Designing a minibinder against UPF0102 protein KC900_00375

The target, UPF0102 protein KC900_00375 from an Omnitrophica bacterium: MSSRSPVPGSGGVAEQLAAERLCQSGYVVREKNYRCPLGEIDIVAEDGDVLCFIEVKFRAGEQQGHPLEAITPAKRRTISLVALHYLQAYAVADDVTVRFDAVAVTLGEDSCEVQIVPGAFESSI

The starting binder, 94 residues long: QIENEGNTIRFDLPSSEGYDSREDIEEWIEKVADLFAAIEGNPVKRLLLLLLLESTLQRKFDVSEEEFDAFKERYQEVEDEEEFREALEDILFN

Here is the predicted structure of the unmutated complex.
């Protein structure tokens, strides 16, 4: 219960950082922490006319491989299902292009890095 | 040190190793304050610095979660290097 304490590297700060980084790159954030019974999407944003469903990945302690290595098939399926729920809930037009992006926040001992990964994975639905 | 290359922004603090005396910590504060000034109010860089400070203050300087939450609120209102230095001095020495 009380484990809602700040995660290492503050999940809230990491998500705020991701949102600011996306805006700096020209994205327009529509919503943060979209939830439905099937799961959650960290950030929903527009990159021009592309509607993006964005996963924020936080890593501490070391730099290992690409952030994409942490998005499992099960996680991709969950995100894809929640995205479909979003499209229906907001009556998004059928001709809108959709993409799944990631923002990787990597925290080392004395360093921090934030990286946008457009098209981090394809829909699994 | 601040690097900005394509889709990636990286931020480095001065090493916190070997800062054991008050004089050493004051020197570290001076270096970090210089970095804050170089950020020039960039929102992404301010958040990168905050995330790094959370880790460093808690791991190296035993700042509690509650103490850091108070610093975080203060940090949001800091406008210049002097205010930032004072906020760091307060959390590290008070």

The site combines a target helix, bearing Val13, Leu17, Glu20 and Arg21, with a strand running from Ser111 to Ile116 and the acidic loop before it, Glu109 and Asp110. The binder pairs its second strand with that target strand and lays its second helix across the neighbouring surface.

All structures here are computed, as is every judgement that binding rises, falls or holds. Each variant is compared with the parent, the best design so far, and its edits are kept only if it becomes the new parent.

1. Glu65Phe in the binder is predicted to leave binding as it is. The glutamate, in the third helix, rests against target Pro6, while the phenylalanine finds no lasting partner. That contact seems dispensable.

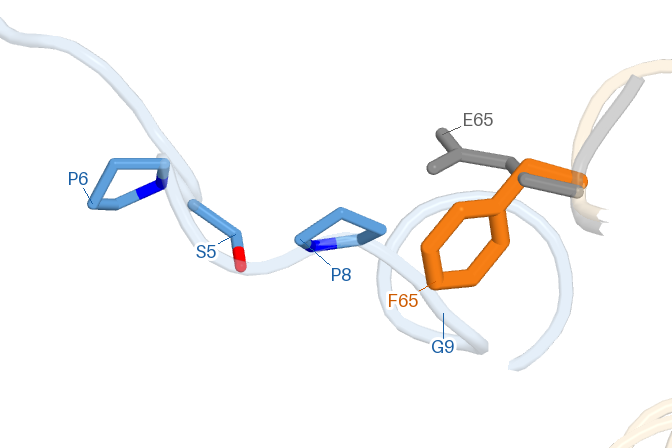
Glu65Phe near target Ser5, Pro6, Pro8 and Gly9, with the old side chain gray, the new one orange and the target's residues blue. Throughout, dashed lines are the polar contacts of just the one model drawn; the text counts only contacts that most of the models share.

2. The variant with Ile9Thr, Asp12Thr, Ser15Glu and Glu65Asp is classed as neutral for predicted affinity. Thr9 hydrogen-bonds to target Arg21, where isoleucine only packed, and Thr12 meets target Ser111. However, Glu15 brings negative charge close to target Asp110, and Asp65 loses target Pro6. Gains and losses may cancel, or each may be small.

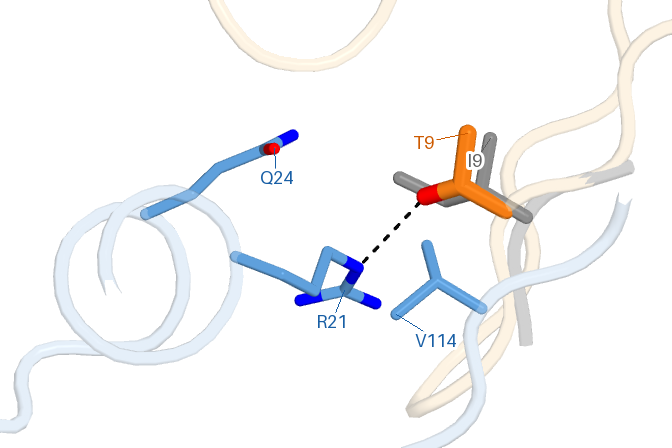
Ile9Thr with target Arg21, Gln24 and Val114.

3. Consider Asp12Thr alone, which is expected to leave binding about the same. On the pairing strand, the aspartate only grazes target Asp110 and Ser111. Threonine sits more firmly against that serine, apparently to little benefit.

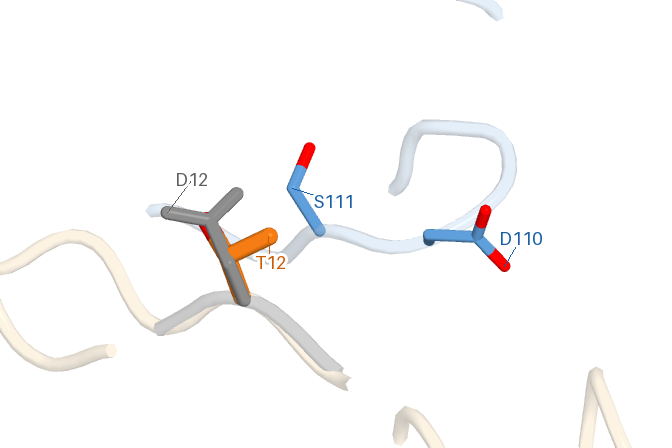
Asp12Thr beside target Asp110 and Ser111.

4. As far as predicted binding goes, Asn7Thr, Pro43Asn, Val44Leu and Leu48Trp together are strongly detrimental. Thr7 keeps the backbone bond to target Ile116 but loses its packing there and the bond to target Arg21. Position 43 stays marginal, Leu44 adds target Leu17, and Trp48 touches the same residues as the leucine did. Two larger side chains may crowd the interface, though no edit can be singled out.

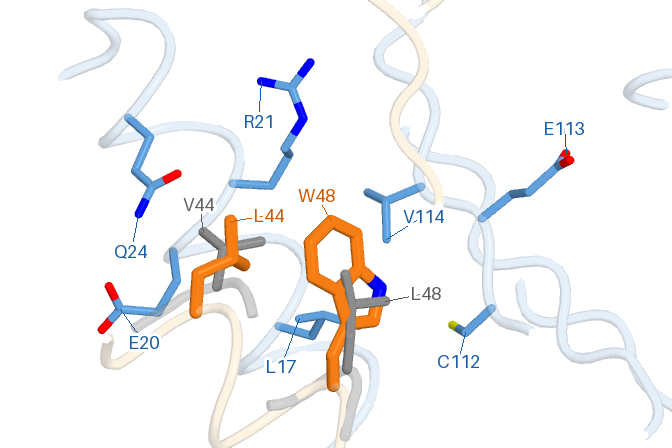
Val44Leu and Leu48Trp among target Leu17, Glu20, Arg21, Gln24, Cys112 and Val114.

5. Asp12Val in the binder leaves modelled binding essentially unchanged. Like threonine, valine settles against target Ser111. Removing a negative charge near target Asp110 might look useful, but the aspartate's contact is probably too faint to matter.

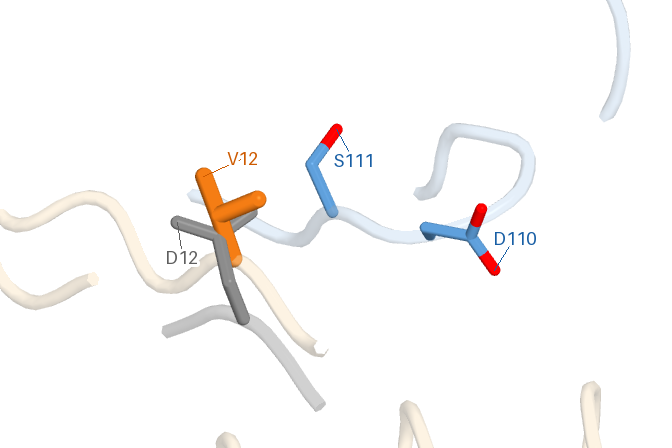
Asp12Val beside target Asp110 and Ser111.

6. The variant with Ser15Val, Val44Gly, Glu54Gln and Glu65Ile is classed as reducing predicted affinity. Val44 lies against target Glu20, Arg21 and Gln24, and glycine gives up nearly all of that contact. Gln54 loses the hydrogen bond to target Ser10, and neither Val15 nor Ile65 holds a partner. Glycine, which also tends to destabilize helices, is a plausible but unproven culprit.

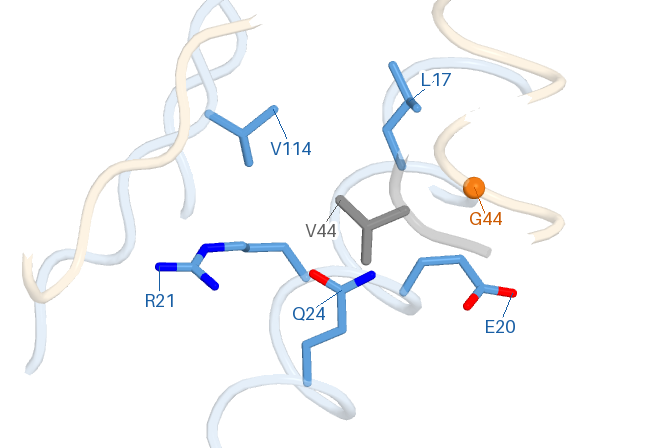
Val44Gly facing target Leu17, Glu20, Arg21 and Gln24.

7. Consider Leu52Ala, which is predicted to improve binding greatly. This second-helix leucine touches target Leu107, Asp110, Ser111 and Cys112, whereas alanine touches only the serine. Meanwhile binder Leu13 and Ser16 gain contacts with target Asp110, and binder Leu48 reaches target Glu113. The leucine may have been propping the surfaces apart, so that a smaller side chain lets its neighbours settle. This variant becomes the parent.

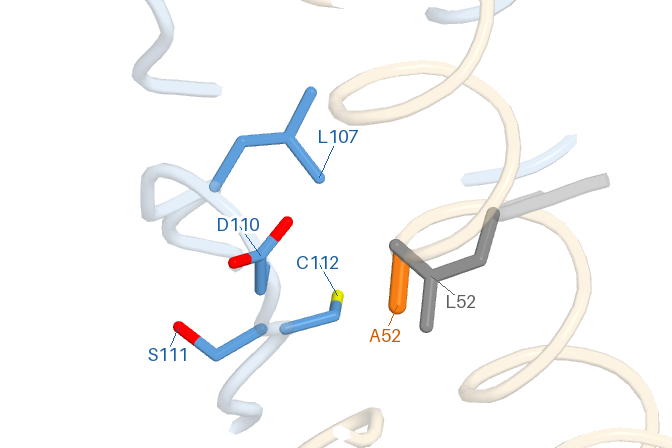
Leu52Ala with target Leu107, Asp110, Ser111 and Cys112.

8. As far as computed binding goes, Glu54Asp is neutral. The shorter side chain keeps both the charge and the hydrogen bond to target Ser10, so the extra length seems unnecessary.

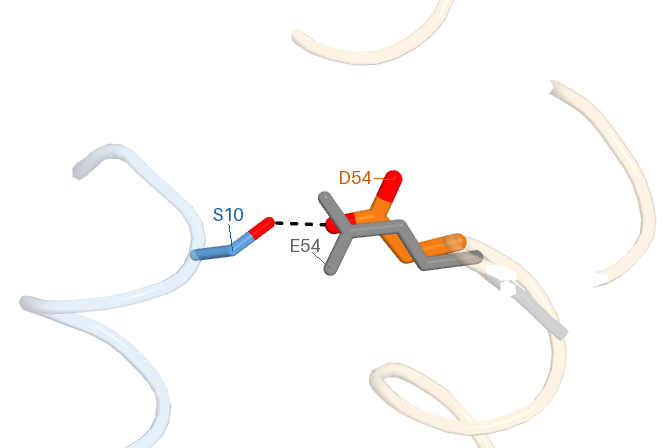
Glu54Asp beside target Ser10.

9. Asn42Asp in the binder is expected to make no real difference to binding. Just before the second helix, a glancing contact with target Gln24 becomes a hydrogen bond. Such a bond at the rim probably competes with water and so earns little.

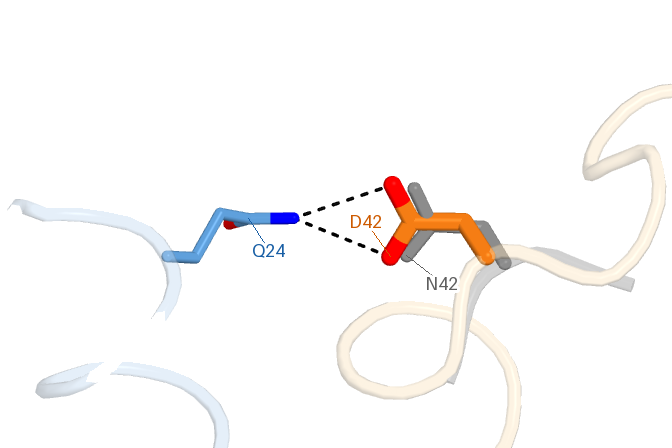
Asn42Asp beside target Gln24.

10. The variant with Asn7Asp, Ser16Val, Leu48Ile and Asp80Thr is classed as sharply reducing predicted affinity. Valine cannot replace the Ser16 hydroxyl, and that position's hydrogen bonds to target Asp110 disappear. Ile48 no longer reaches target Glu113. Asp7 keeps its contacts with target Ile116, and position 80 has no steady contact either way. The changes at 16 and 48 are the visible suspects, but neither is tested alone.

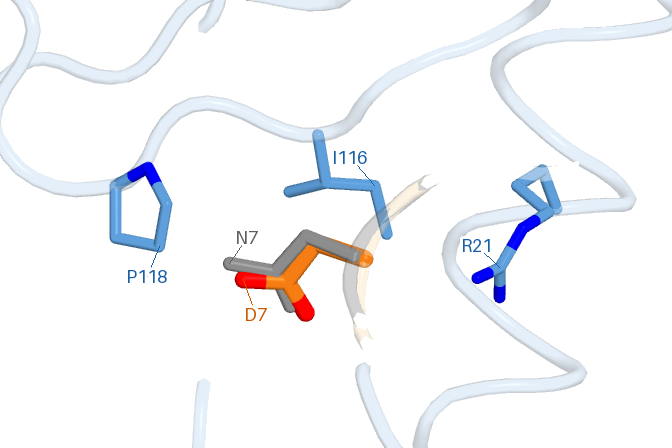
Asn7Asp near target Arg21, Ile116 and Pro118.

11. Consider Ser15Asn, Asn42Leu, Leu47Trp and Thr56His, which together are predicted to worsen binding greatly. Trp47 extends to target Val13, Asn15 remains marginal, and Leu42 leaves target Gln24. His56 keeps a hydrogen bond to target Asp110 but loses the one to the backbone of target Glu109. Binder Leu13 and Ser16 also lose contacts with Asp110, suggesting a looser hold on the acidic loop.

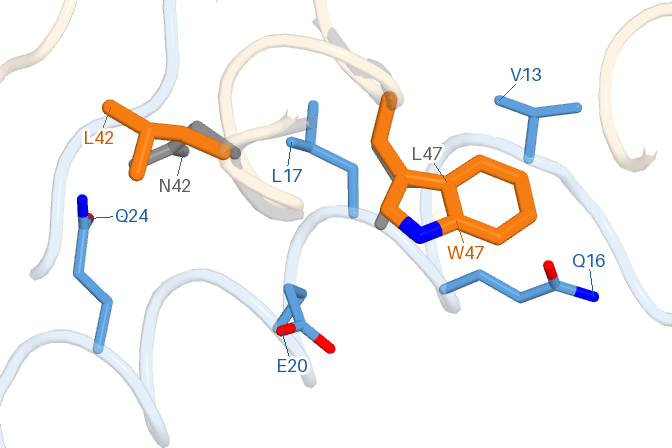
Leu47Trp and Asn42Leu along target Val13, Gln16, Leu17, Glu20 and Gln24.

12. As far as modelled binding goes, Leu47Met is detrimental. Both side chains lie against target Gln16, Leu17 and Glu20, so the contacts do not explain the drop. Branched leucine may simply fit this helix surface better than flexible methionine.

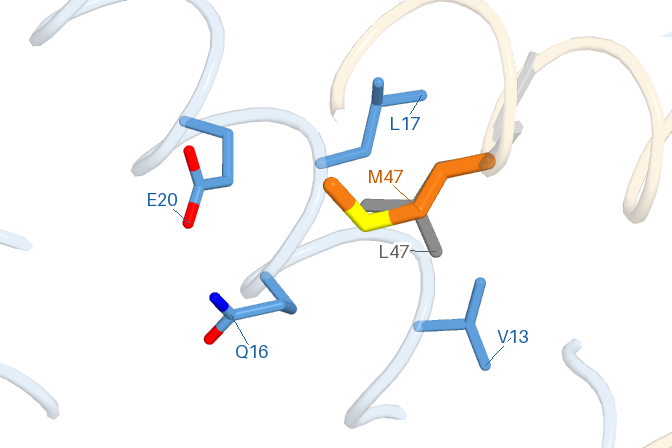
Leu47Met against target Val13, Gln16, Leu17 and Glu20.

13. Phe11Tyr in the binder is predicted to weaken binding. This strand residue bonds to target Cys112 through its backbone, and tyrosine preserves that bond. The contacts give no explanation, though the added hydroxyl may be unwelcome in a nonpolar setting.

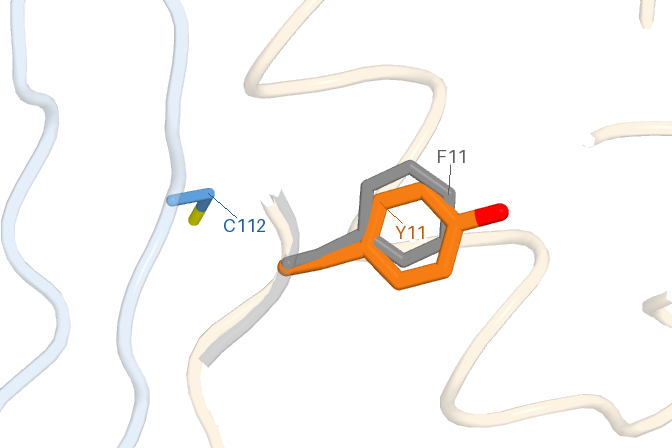
Phe11Tyr beside target Cys112.

14. The variant Arg10Glu is classed as strongly reducing predicted affinity. In the parent, the arginine lies along target Glu113 and forms a salt bridge with it. Glutamate loses the bridge and only brushes target Cys112 and Glu113. This single edit suggests that charge pairing is an important support for the paired strands.

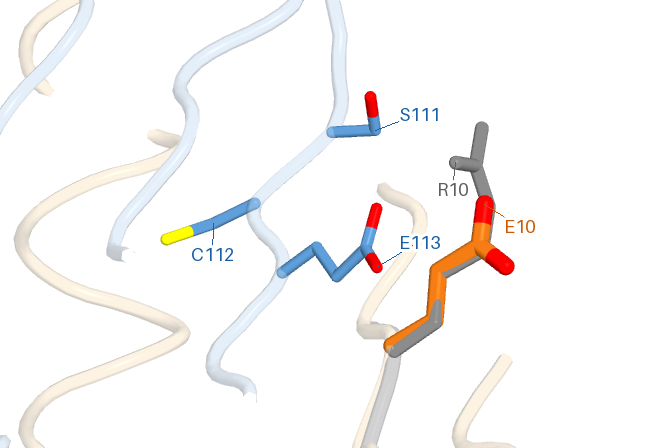
Arg10Glu with target Ser111, Cys112 and Glu113.

15. Consider Asp12Thr, Ser15Glu, Ile25Thr and Ser55Val, a set expected to make binding much worse. Ser55 hydrogen-bonds to the backbone of target Gly108 and Glu109, and valine trades this for packing against target Pro8 and Leu107. Glu15 again approaches the like charge of target Asp110, which loses contacts with binder Leu13 and Ser16. Thr12 meets target Ser111, and position 25 lies off the interface. The first two edits were tolerated on the earlier parent, which casts suspicion on Ser55Val, though Ile25Thr could also disturb the fold.

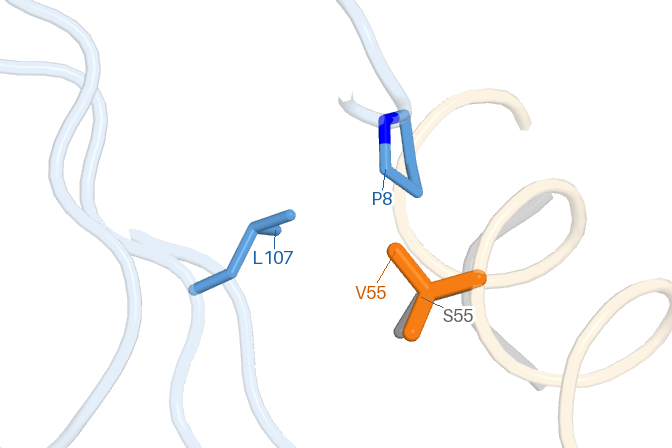
Ser55Val with target Pro8 and Leu107, the old binder overlaid on the new pose.

16. As far as predicted binding goes, Phe11Asp is severely detrimental. The phenylalanine's backbone pairs with target Cys112, but with aspartate no reliable complex emerges, so there are no new contacts to read. Aspartate is a poor strand former, and its charge may disrupt nonpolar packing.

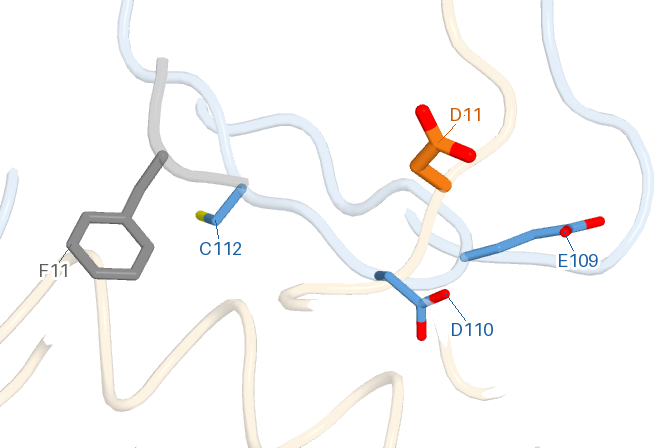
Phe11Asp near target Glu109, Asp110 and Cys112, the variant overlaid on the parent's pose.

17. Asn7Asp, Arg10Leu, Leu50Ile and Leu51Asn in the binder are predicted to weaken binding drastically. Again the model cannot place the binder with confidence. In the parent, Asn7 meets target Ile116, Arg10 pairs with target Glu113, Leu50 touches target Val13, and Leu51 touches target Val13 and Cys112. Losing the salt bridge while putting an amide into a hydrophobic patch could account for this, but the effects cannot be separated.

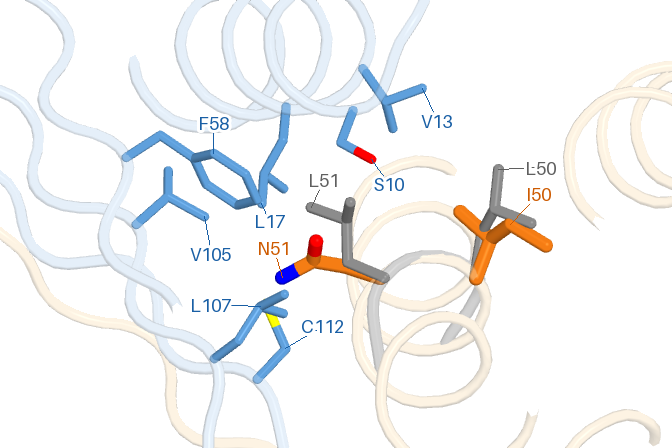
Leu51Asn and Leu50Ile near target Val13, Phe58, Val105 and Cys112, the variant overlaid on the parent's pose.

18. The variant with Ile9Thr, Phe11Val, Leu51Met and Glu54Asp is classed as enhancing predicted affinity. Met51 keeps the leucine's contacts with target Val13 and Cys112 and extends to target Ala14, Phe58 and Val105. Thr9 hydrogen-bonds to target Arg21, Val11 keeps the backbone pairing with target Cys112, and Asp54 lets go of target Ser10. Methionine filling the hydrophobic patch is an attractive explanation, but the credit belongs to the set. This variant becomes the parent.

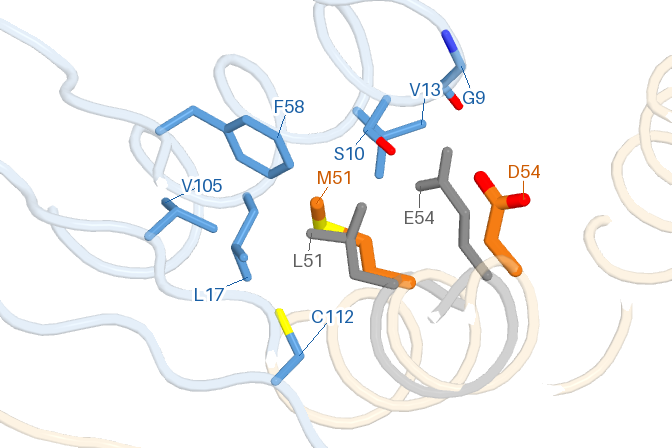
Leu51Met and Glu54Asp with target Ser10, Val13, Phe58, Val105 and Cys112.

19. Consider Asp12Asn, which is expected to leave binding alone. Asparagine skims target Asp110 and Ser111 just as aspartate does, again suggesting that charge here matters little.

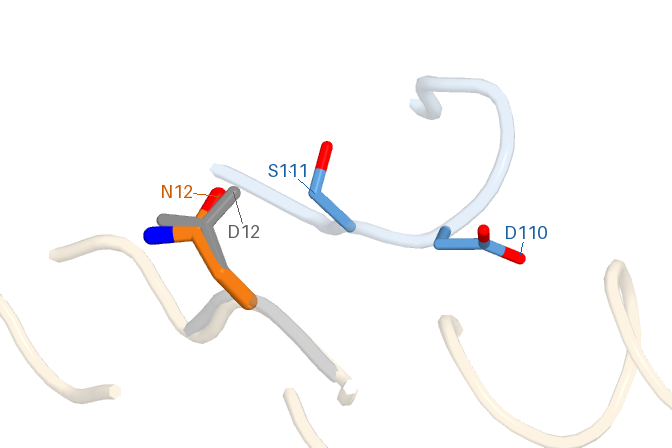
Asp12Asn beside target Asp110 and Ser111.

The best design is variant 18, which carries Ile9Thr, Phe11Val, Leu51Met, Leu52Ala and Glu54Asp. It has a confidently modelled interface and is predicted to bind far better than the start.

Its sequence: QIENEGNTTRVDLPSSEGYDSREDIEEWIEKVADLFAAIEGNPVKRLLLLMALDSTLQRKFDVSEEEFDAFKERYQEVEDEEEFREALEDILFN

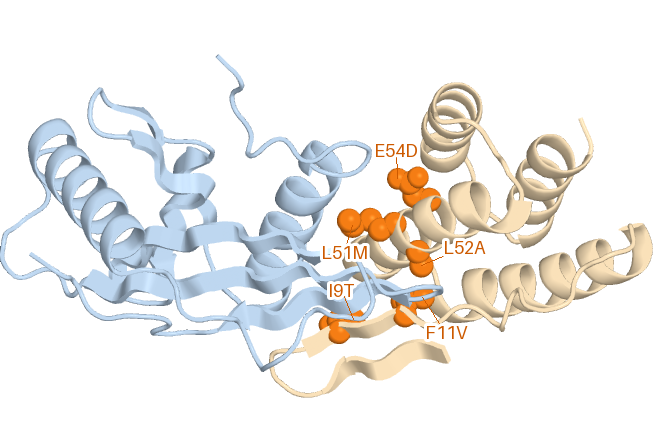
The whole final complex, with the target pale blue, the binder pale orange and the side chains that differ from the start as orange spheres.

The predictions favor a binder whose residues 7, 9, 11 and 13 pair through their backbones with target Ile116, Val114, Cys112 and Asp110. Along that strand they favor arginine at 10, opposite target Glu113, and a nonpolar residue at 11, where phenylalanine and valine serve but tyrosine and especially aspartate fare worse. Binder positions 12 and 65 appear permissive.

On the binder's second helix, the clearest predicted preference is for a small residue, alanine, at 52. Leucine is favored over methionine at 47, and the best design uses Val44, Leu48 and Met51 to cover the target's helix and hydrophobic patch. Binder Ser16, Ser55 and Thr56 offer small polar side chains to the acidic loop, although the evidence for keeping them comes only from combined edits. On that same weaker evidence, the predictions discourage glycine at 44, tryptophan at 47 or 48, and asparagine at 51.